# Shaping an antibody against a DUF433 protein

The target is a DUF433 domain-containing protein from Nostocales, possibly just one domain of it. Its site combines helices and loops, with hydrophobic patches beside charged side chains.

Target sequence: MTLKELEQQLLALSPGEKLQAIHLLAQSLGNHWQGIEKTPRVSGGEACIAKTRIPVWVLVEARRLGYSDADLLTSYPTITATDLANAWVYAEAHPDEIELAIERNEVA

Starting antibody Fv: VH: EVQLVESGGGLVQPGRSLRLSCTASGFIFRFFGMDWVRQAPGKGLEWVAEILPKYEGGHTEYAESVKGRFTISRDDSKSIVYLQMNSLRTEDTALYYCTRSPYFYDDDDSFNIMAVWGKGTTVTVSS VL: DIQMTQSPSSVSASVGDRVTITCRASQSISDYLNWYQQKPGKAPKLLIYKASTLQSGVPSRFSGSGSGTDFTLTISSLQPEDFASYFCQQAYDSPWTFGGGTKVEME

Here is the predicted structure of the unmutated complex.
Amino acid sequence: MTLKELEQQLLALSPGEKLQAIHLLAQSLGNHWQGIEKTPRVSGGEACIAKTRIPVWVLVEARRLGYSDADLLTSYPTITATDLANAWVYAEAHPDEIELAIERNEVA
Amino acid sequence: EVQLVESGGGLVQPGRSLRLSCTASGFIFRFFGMDWVRQAPGKGLEWVAEILPKYEGGHTEYAESVKGRFTISRDDSKSIVYLQMNSLRTEDTALYYCTRSPYFYDDDDSFNIMAVWGKGTTVTVSS
Amino acid sequence: DIQMTQSPSSVSASVGDRVTITCRASQSISDYLNWYQQKPGKAPKLLIYKASTLQSGVPSRFSGSGSGTDFTLTISSLQPEDFASYFCQQAYDSPWTFGGGTKVEME
């Protein structure tokens, strides 16, 4: 069964059922997203590119400030385009987490 | 283009103070840690101090040889890192580089990689 | 503090030679070791991090190996632009200490 085969059924869910489905899918994934890790000793346990201290929220905020993927790869030469793609997938799936992290780290 | 430009070096007598500045451009300064590394004439490299980004707690660390005399600080609004050097000694004579780091960490510990360096500013401590 | 002992202190070599530089840590540092190149009058340039990972833009003739206490930087076929000083740096624990350097000079 593919996501495309489920699309119509998922979009037909009520708002409450959509939230429940998101919760179930998030629980099934746990904390093991491809290329993204939460490590308690790294950036306070925030989601980071694996084997780095580069939080996903930092990358999202940089993008909002006008930085391109190329700019980010230049700034973080140890990460790859695949690492960035994994970060963007994570951020899209966790918008509230990322927004909260940005808000908590806002510079006055 | 990423640049680090150090300034504030010069000739000073032992016991005096000097403040170095490093102006950063071409990247979002507040997202990065910064270090000072020095190189005495004809000698190797010696790490001096580090300051982490504010979102990582803004912690500082110092080489034992400068602890208590040197202070690293940053002004994120101006994209400047400073090294305040007090009670200078002749052995502090060196070319001082600022570096942008770290950008790669292992799960267990900080992993300091100094990938971007400035051109350096010379400090000479002499009677 | 973790002491980094680098050898040799200098090496005379010709273009095309294989050059090997070693670095020894006073305690295990896992693979947390970086290599830098420094040309006269210039700032150091990162070549290799985490013992064996080439920095972007570094030619493939450079390679690093080792873990624990013993590490090696190898230049498989020396080029004219490779005459420089090379430094290792442990990234395991603060203070971040450097080796004494190896000067690679034209024979």

Numbering runs sequentially along each chain. Every structure here is a model, and every verdict on binding is predicted from it rather than measured. Each step is compared with the parent sequence, the best design so far.

## CDR-H1 and the neighbouring loops

Problem: What does swapping I to N at heavy-chain position 28 do?

Solution: It is predicted to weaken binding. The isoleucine rests against target A62, L65 and Y67, with a backbone hydrogen bond to Y67, while the variant cannot be placed reliably. A polar amide probably suits this greasy patch poorly.

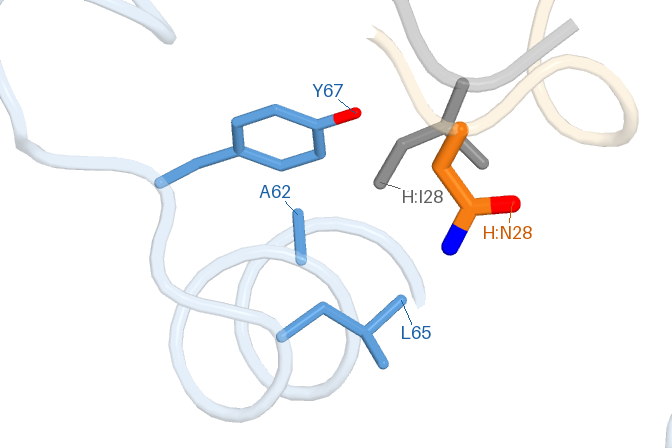
Heavy-chain I to N at position 28, with the old side chain gray, the new one orange, and target A62, L65 and Y67 blue. Each close-up shows one of several predicted models, with close polar atoms joined by dashes; only those that persist from model to model count as bonds in the text.

Problem: How do heavy-chain F to L at position 27, R to F at 100 and Y to F at 103 fare together?

Solution: Predicted affinity falls. In the parent sequence, heavy-chain R100 hydrogen-bonds to the backbone of target S75, while the two aromatics only graze target Y67 and T52. Phenylalanine cannot donate that bond, but the variant's geometry is uncertain and no single swap can be blamed.

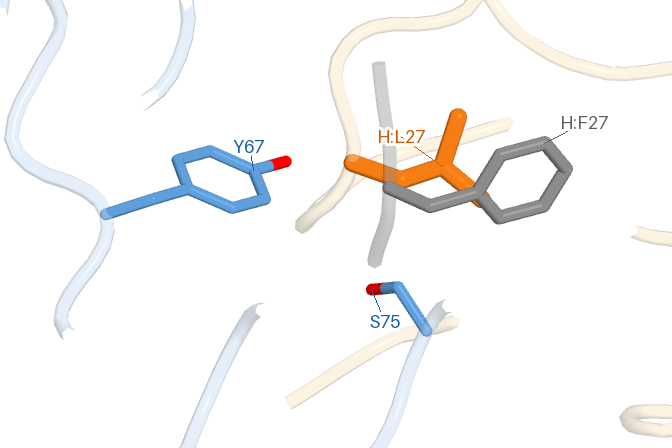
Heavy-chain F to L at position 27, with target Y67 and S75.

Problem: What follows from heavy-chain F to H at position 31 with E to D at 56?

Solution: The pair is predicted to bind far more tightly and enters the parent sequence. Histidine keeps the ring's packing against target V58, E61 and A62 and adds a hydrogen bond to E61. Aspartate retains the salt bridge to target R53, packs against it, and bonds to the backbone of target S43. Elsewhere, light-chain Y49 meets target P77, and heavy-chain R100 loses its hydrogen bond. The new polar contacts plausibly explain the gain, though neither swap is tested alone.

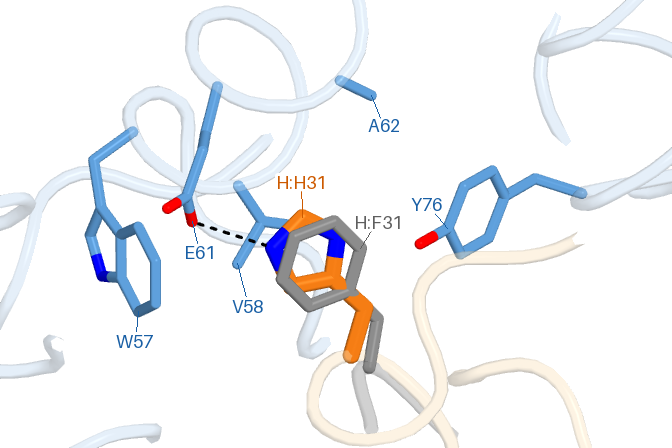
Heavy-chain F to H at position 31, with target V58, E61 and A62.

## The heavy-chain aromatics

Problem: What happens with heavy-chain Y to V at position 55 and Y to T at 105?

Solution: Predicted affinity falls steeply. The first tyrosine lies against target P55, W57 and V58, the second against target V42, T52 and R53. No dependable arrangement emerges for the variant, whose short branched side chains probably cannot cover the same surface.

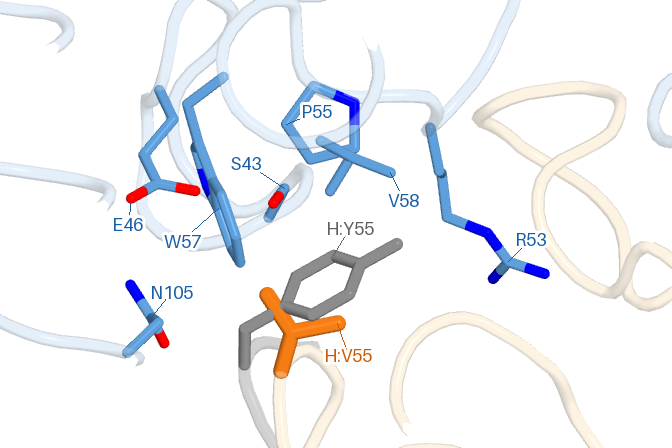
Heavy-chain Y to V at position 55, with target P55, W57 and V58.

Problem: What about heavy-chain F to Y at position 32 with Y to R at 103?

Solution: This step is inferior by the score. The new tyrosine stays against target S75 and Y76 and adds a hydrogen bond to S75, while position 103 still only brushes target R53 and I54. Heavy-chain R30 gains a bond to the backbone of target N105, but heavy-chain D56 loses its bond to target S43. These mixed changes do not clearly explain the decline.

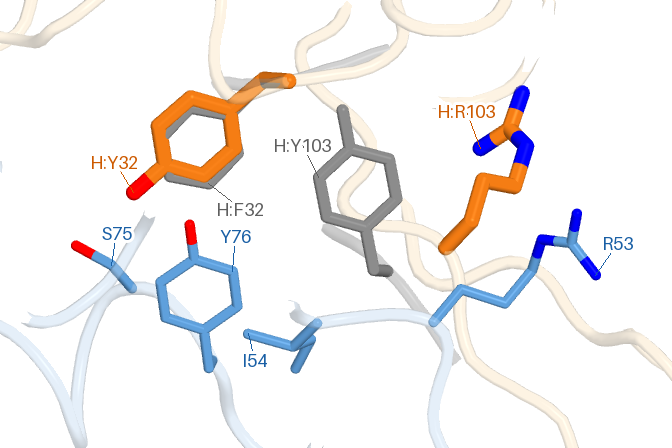
Heavy-chain F to Y at position 32 and Y to R at 103, with target R53, I54, S75 and Y76.

Problem: How does heavy-chain Y to W at position 105 compare?

Solution: It is predicted to be tolerated, with no real change, so the parent sequence stays. Tyrosine sits against target V42, T52 and R53, whereas the larger indole merely skims target K51, T52 and R53.

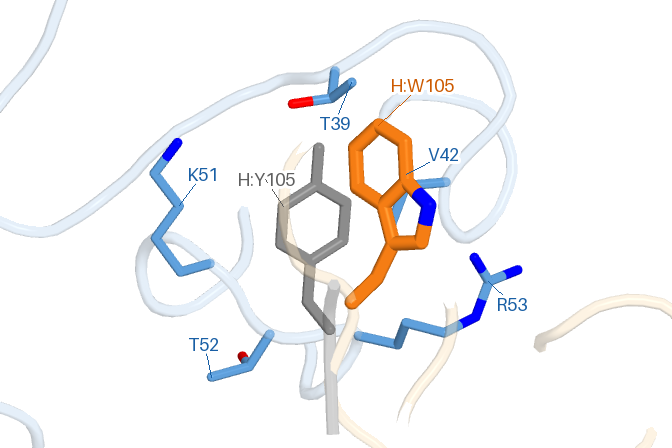
Heavy-chain Y to W at position 105, with target V42, K51, T52 and R53.

Problem: And heavy-chain Y to Q at position 105?

Solution: Predicted affinity holds about level, and tyrosine is kept. Glutamine settles against target K51 and T52 while giving up V42 and R53, which suggests that a ring is optional here.

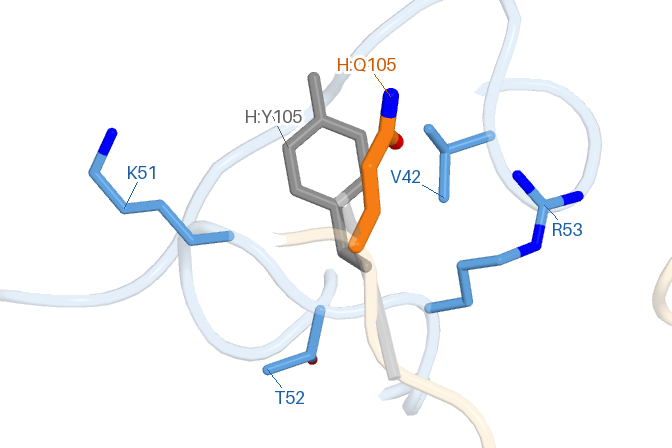
Heavy-chain Y to Q at position 105, with target V42, K51, T52 and R53.

Problem: What comes of heavy-chain F to Y at position 104, D to E at 106 and D to Y at 109?

Solution: The combination is predicted to be advantageous and is carried forward. Position 104 now touches target T52 as well as T78, the longer glutamate just reaches target K51, and position 109 still makes no lasting contact. Heavy-chain I113 also meets target P77. Broader packing may be the reason, but the credit cannot be divided.

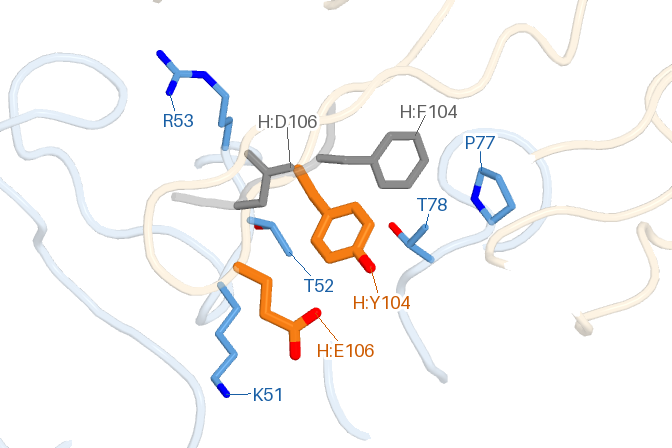
Heavy-chain F to Y at position 104 and D to E at 106, with target K51, T52 and T78.

## The target loops around S43 and R53

Problem: What is the effect of heavy-chain D to V at position 56 with Y to F at 104?

Solution: The variant is predicted to bind more weakly. Valine touches target S43 but forfeits aspartate's hydrogen bonds to it and the salt bridge to target R53. Heavy-chain Y55 also leaves target S43. Since phenylalanine keeps the contacts with target T52 and T78, the missing carboxylate is the likelier cause.

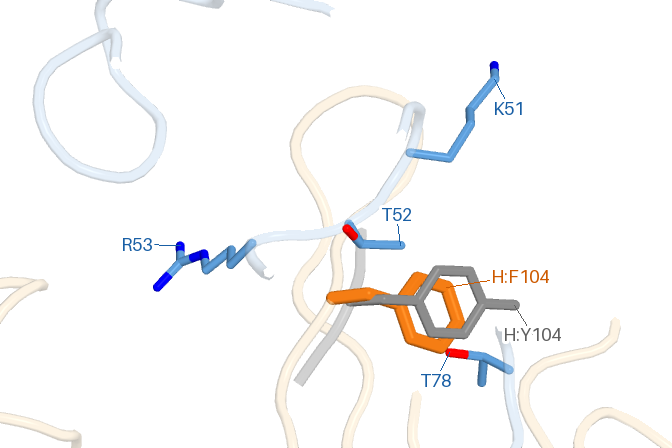
Heavy-chain Y to F at position 104, with target T52 and T78.

Problem: How does heavy-chain Y to E at position 105 fare?

Solution: It is predicted to be damaging. In this parent sequence, tyrosine lies along target V42, K51, T52 and R53, bonding backbone to backbone with K51. Glutamate only grazes target K51 and R53, despite their opposite charge. Target S43 also loses its contact with heavy-chain Y55 and a hydrogen bond with heavy-chain D56. Given the earlier tolerance of glutamine, a poorly paired charge may be the trouble.

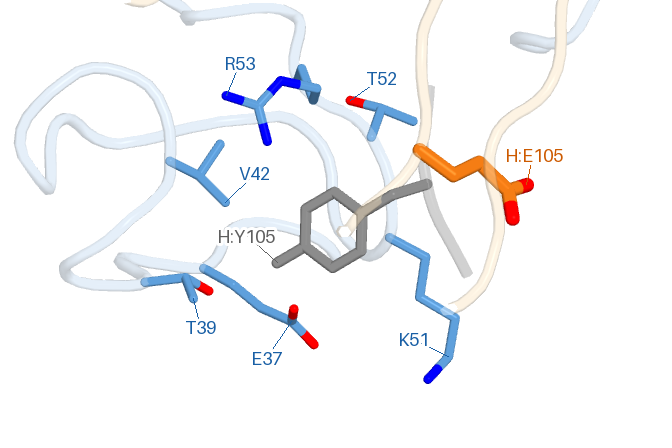
Heavy-chain Y to E at position 105, with target V42, K51, T52 and R53.

Problem: What do heavy-chain D to E at position 56 and D to G at 108 bring?

Solution: The result is inferior by the score. Glutamate keeps the salt bridge to target R53 and a hydrogen bond to target S43, but loses the bond to that serine's backbone. Position 108 has no persistent contact either way, and heavy-chain I113 parts from target P77. The longer acid may fit less neatly, or glycine may loosen CDR-H3.

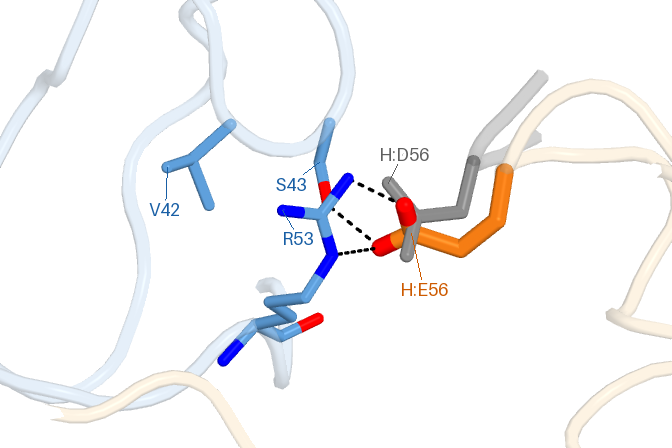
Heavy-chain D to E at position 56, with target V42, S43 and R53.

Problem: What does heavy-chain Y to E at position 55 do?

Solution: It is predicted to weaken binding greatly. Tyrosine covers target S43, P55, W57 and V58, while the variant cannot be positioned with confidence. This largely nonpolar surface probably needs a broad ring and offers little to a charge.

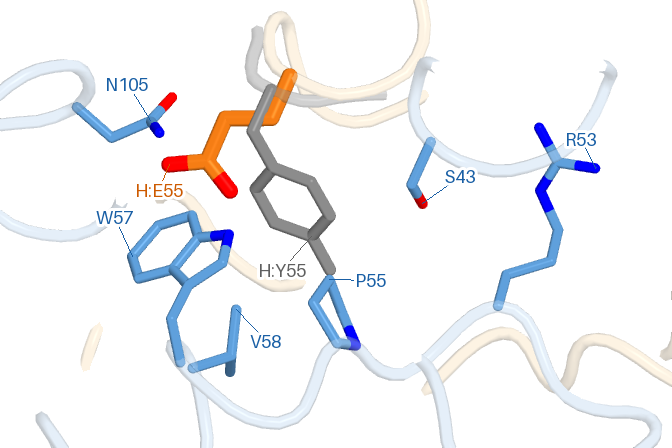
Heavy-chain Y to E at position 55, laid onto the parent's pose, with target S43, P55, W57 and V58.

## The target helix around E61

Problem: What happens with heavy-chain R to K at position 30?

Solution: Predicted affinity rises, and the swap joins the parent sequence. Lysine preserves the salt bridge to target E61 and the contact with target V107, adding a hydrogen bond to the backbone of target N105. Heavy-chain H31 now meets target W57, and heavy-chain D76 meets target V107. The compact amine may fit this space better than arginine's wide tip.

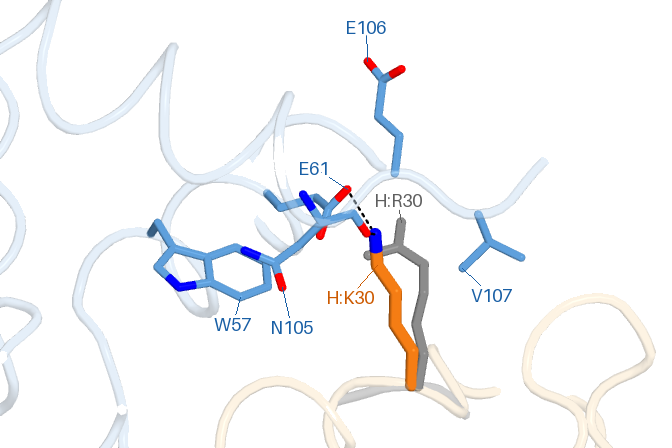
Heavy-chain R to K at position 30, with target E61, N105 and V107.

Problem: What of heavy-chain H to I at position 31, Y to F at 104 and I to V at 113?

Solution: Together they are predicted to be severely damaging and are not kept. In the parent sequence, histidine nestles against target W57, V58 and E61, hydrogen-bonding to E61. Tyrosine contacts target T52 and T78, and isoleucine skims target P77 and T78. Losing histidine is a plausible cause, but it is not isolated, and the variant's placement is unreliable.

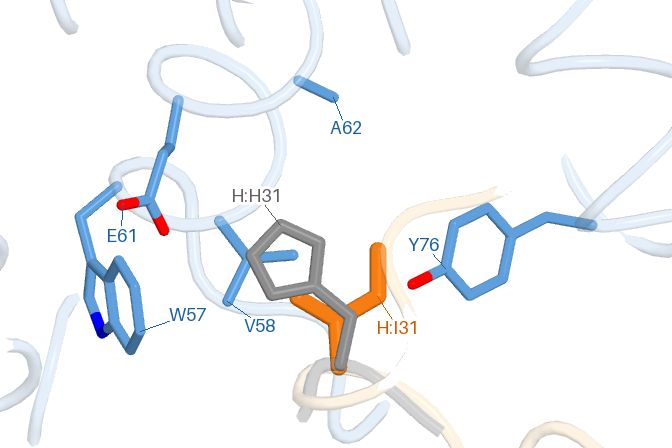
Heavy-chain H to I at position 31, with target W57, V58 and E61.

## The whole interface

The best design carries the heavy-chain swaps that give K30, H31, D56, Y104, E106 and Y109. Its interface is confidently modelled, and it is predicted to bind far more tightly than the start.

Final sequence: VH: EVQLVESGGGLVQPGRSLRLSCTASGFIFKHFGMDWVRQAPGKGLEWVAEILPKYDGGHTEYAESVKGRFTISRDDSKSIVYLQMNSLRTEDTALYYCTRSPYYYEDDYSFNIMAVWGKGTTVTVSS VL: DIQMTQSPSSVSASVGDRVTITCRASQSISDYLNWYQQKPGKAPKLLIYKASTLQSGVPSRFSGSGSGTDFTLTISSLQPEDFASYFCQQAYDSPWTFGGGTKVEME

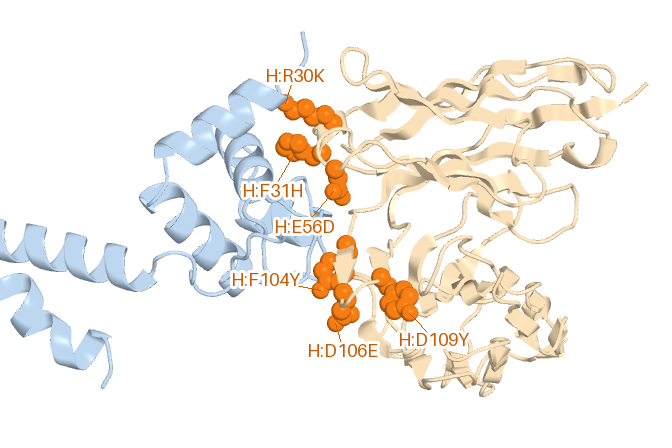
The final complex, with the target pale blue, the binder pale orange, and side chains that differ from the start as orange spheres.

On the heavy chain, the predictions favor a hydrophobic side chain at position 28 against target A62, L65 and Y67, and a broad aromatic at 55 over target P55, W57 and V58. They also favor lysine at 30 and a hydrogen-bonding ring at 31 facing target E61, and a short acid at 56 linking target S43 and R53. The evidence for 31 and 56, as for tyrosine at 104, comes from combined swaps. Heavy-chain position 105 appears more forgiving, accepting tyrosine, tryptophan or glutamine. The predictions argue against asparagine at 28, glutamate at 55 or 105, and combinations that shrink 55 or remove the polar groups at 31 or 56.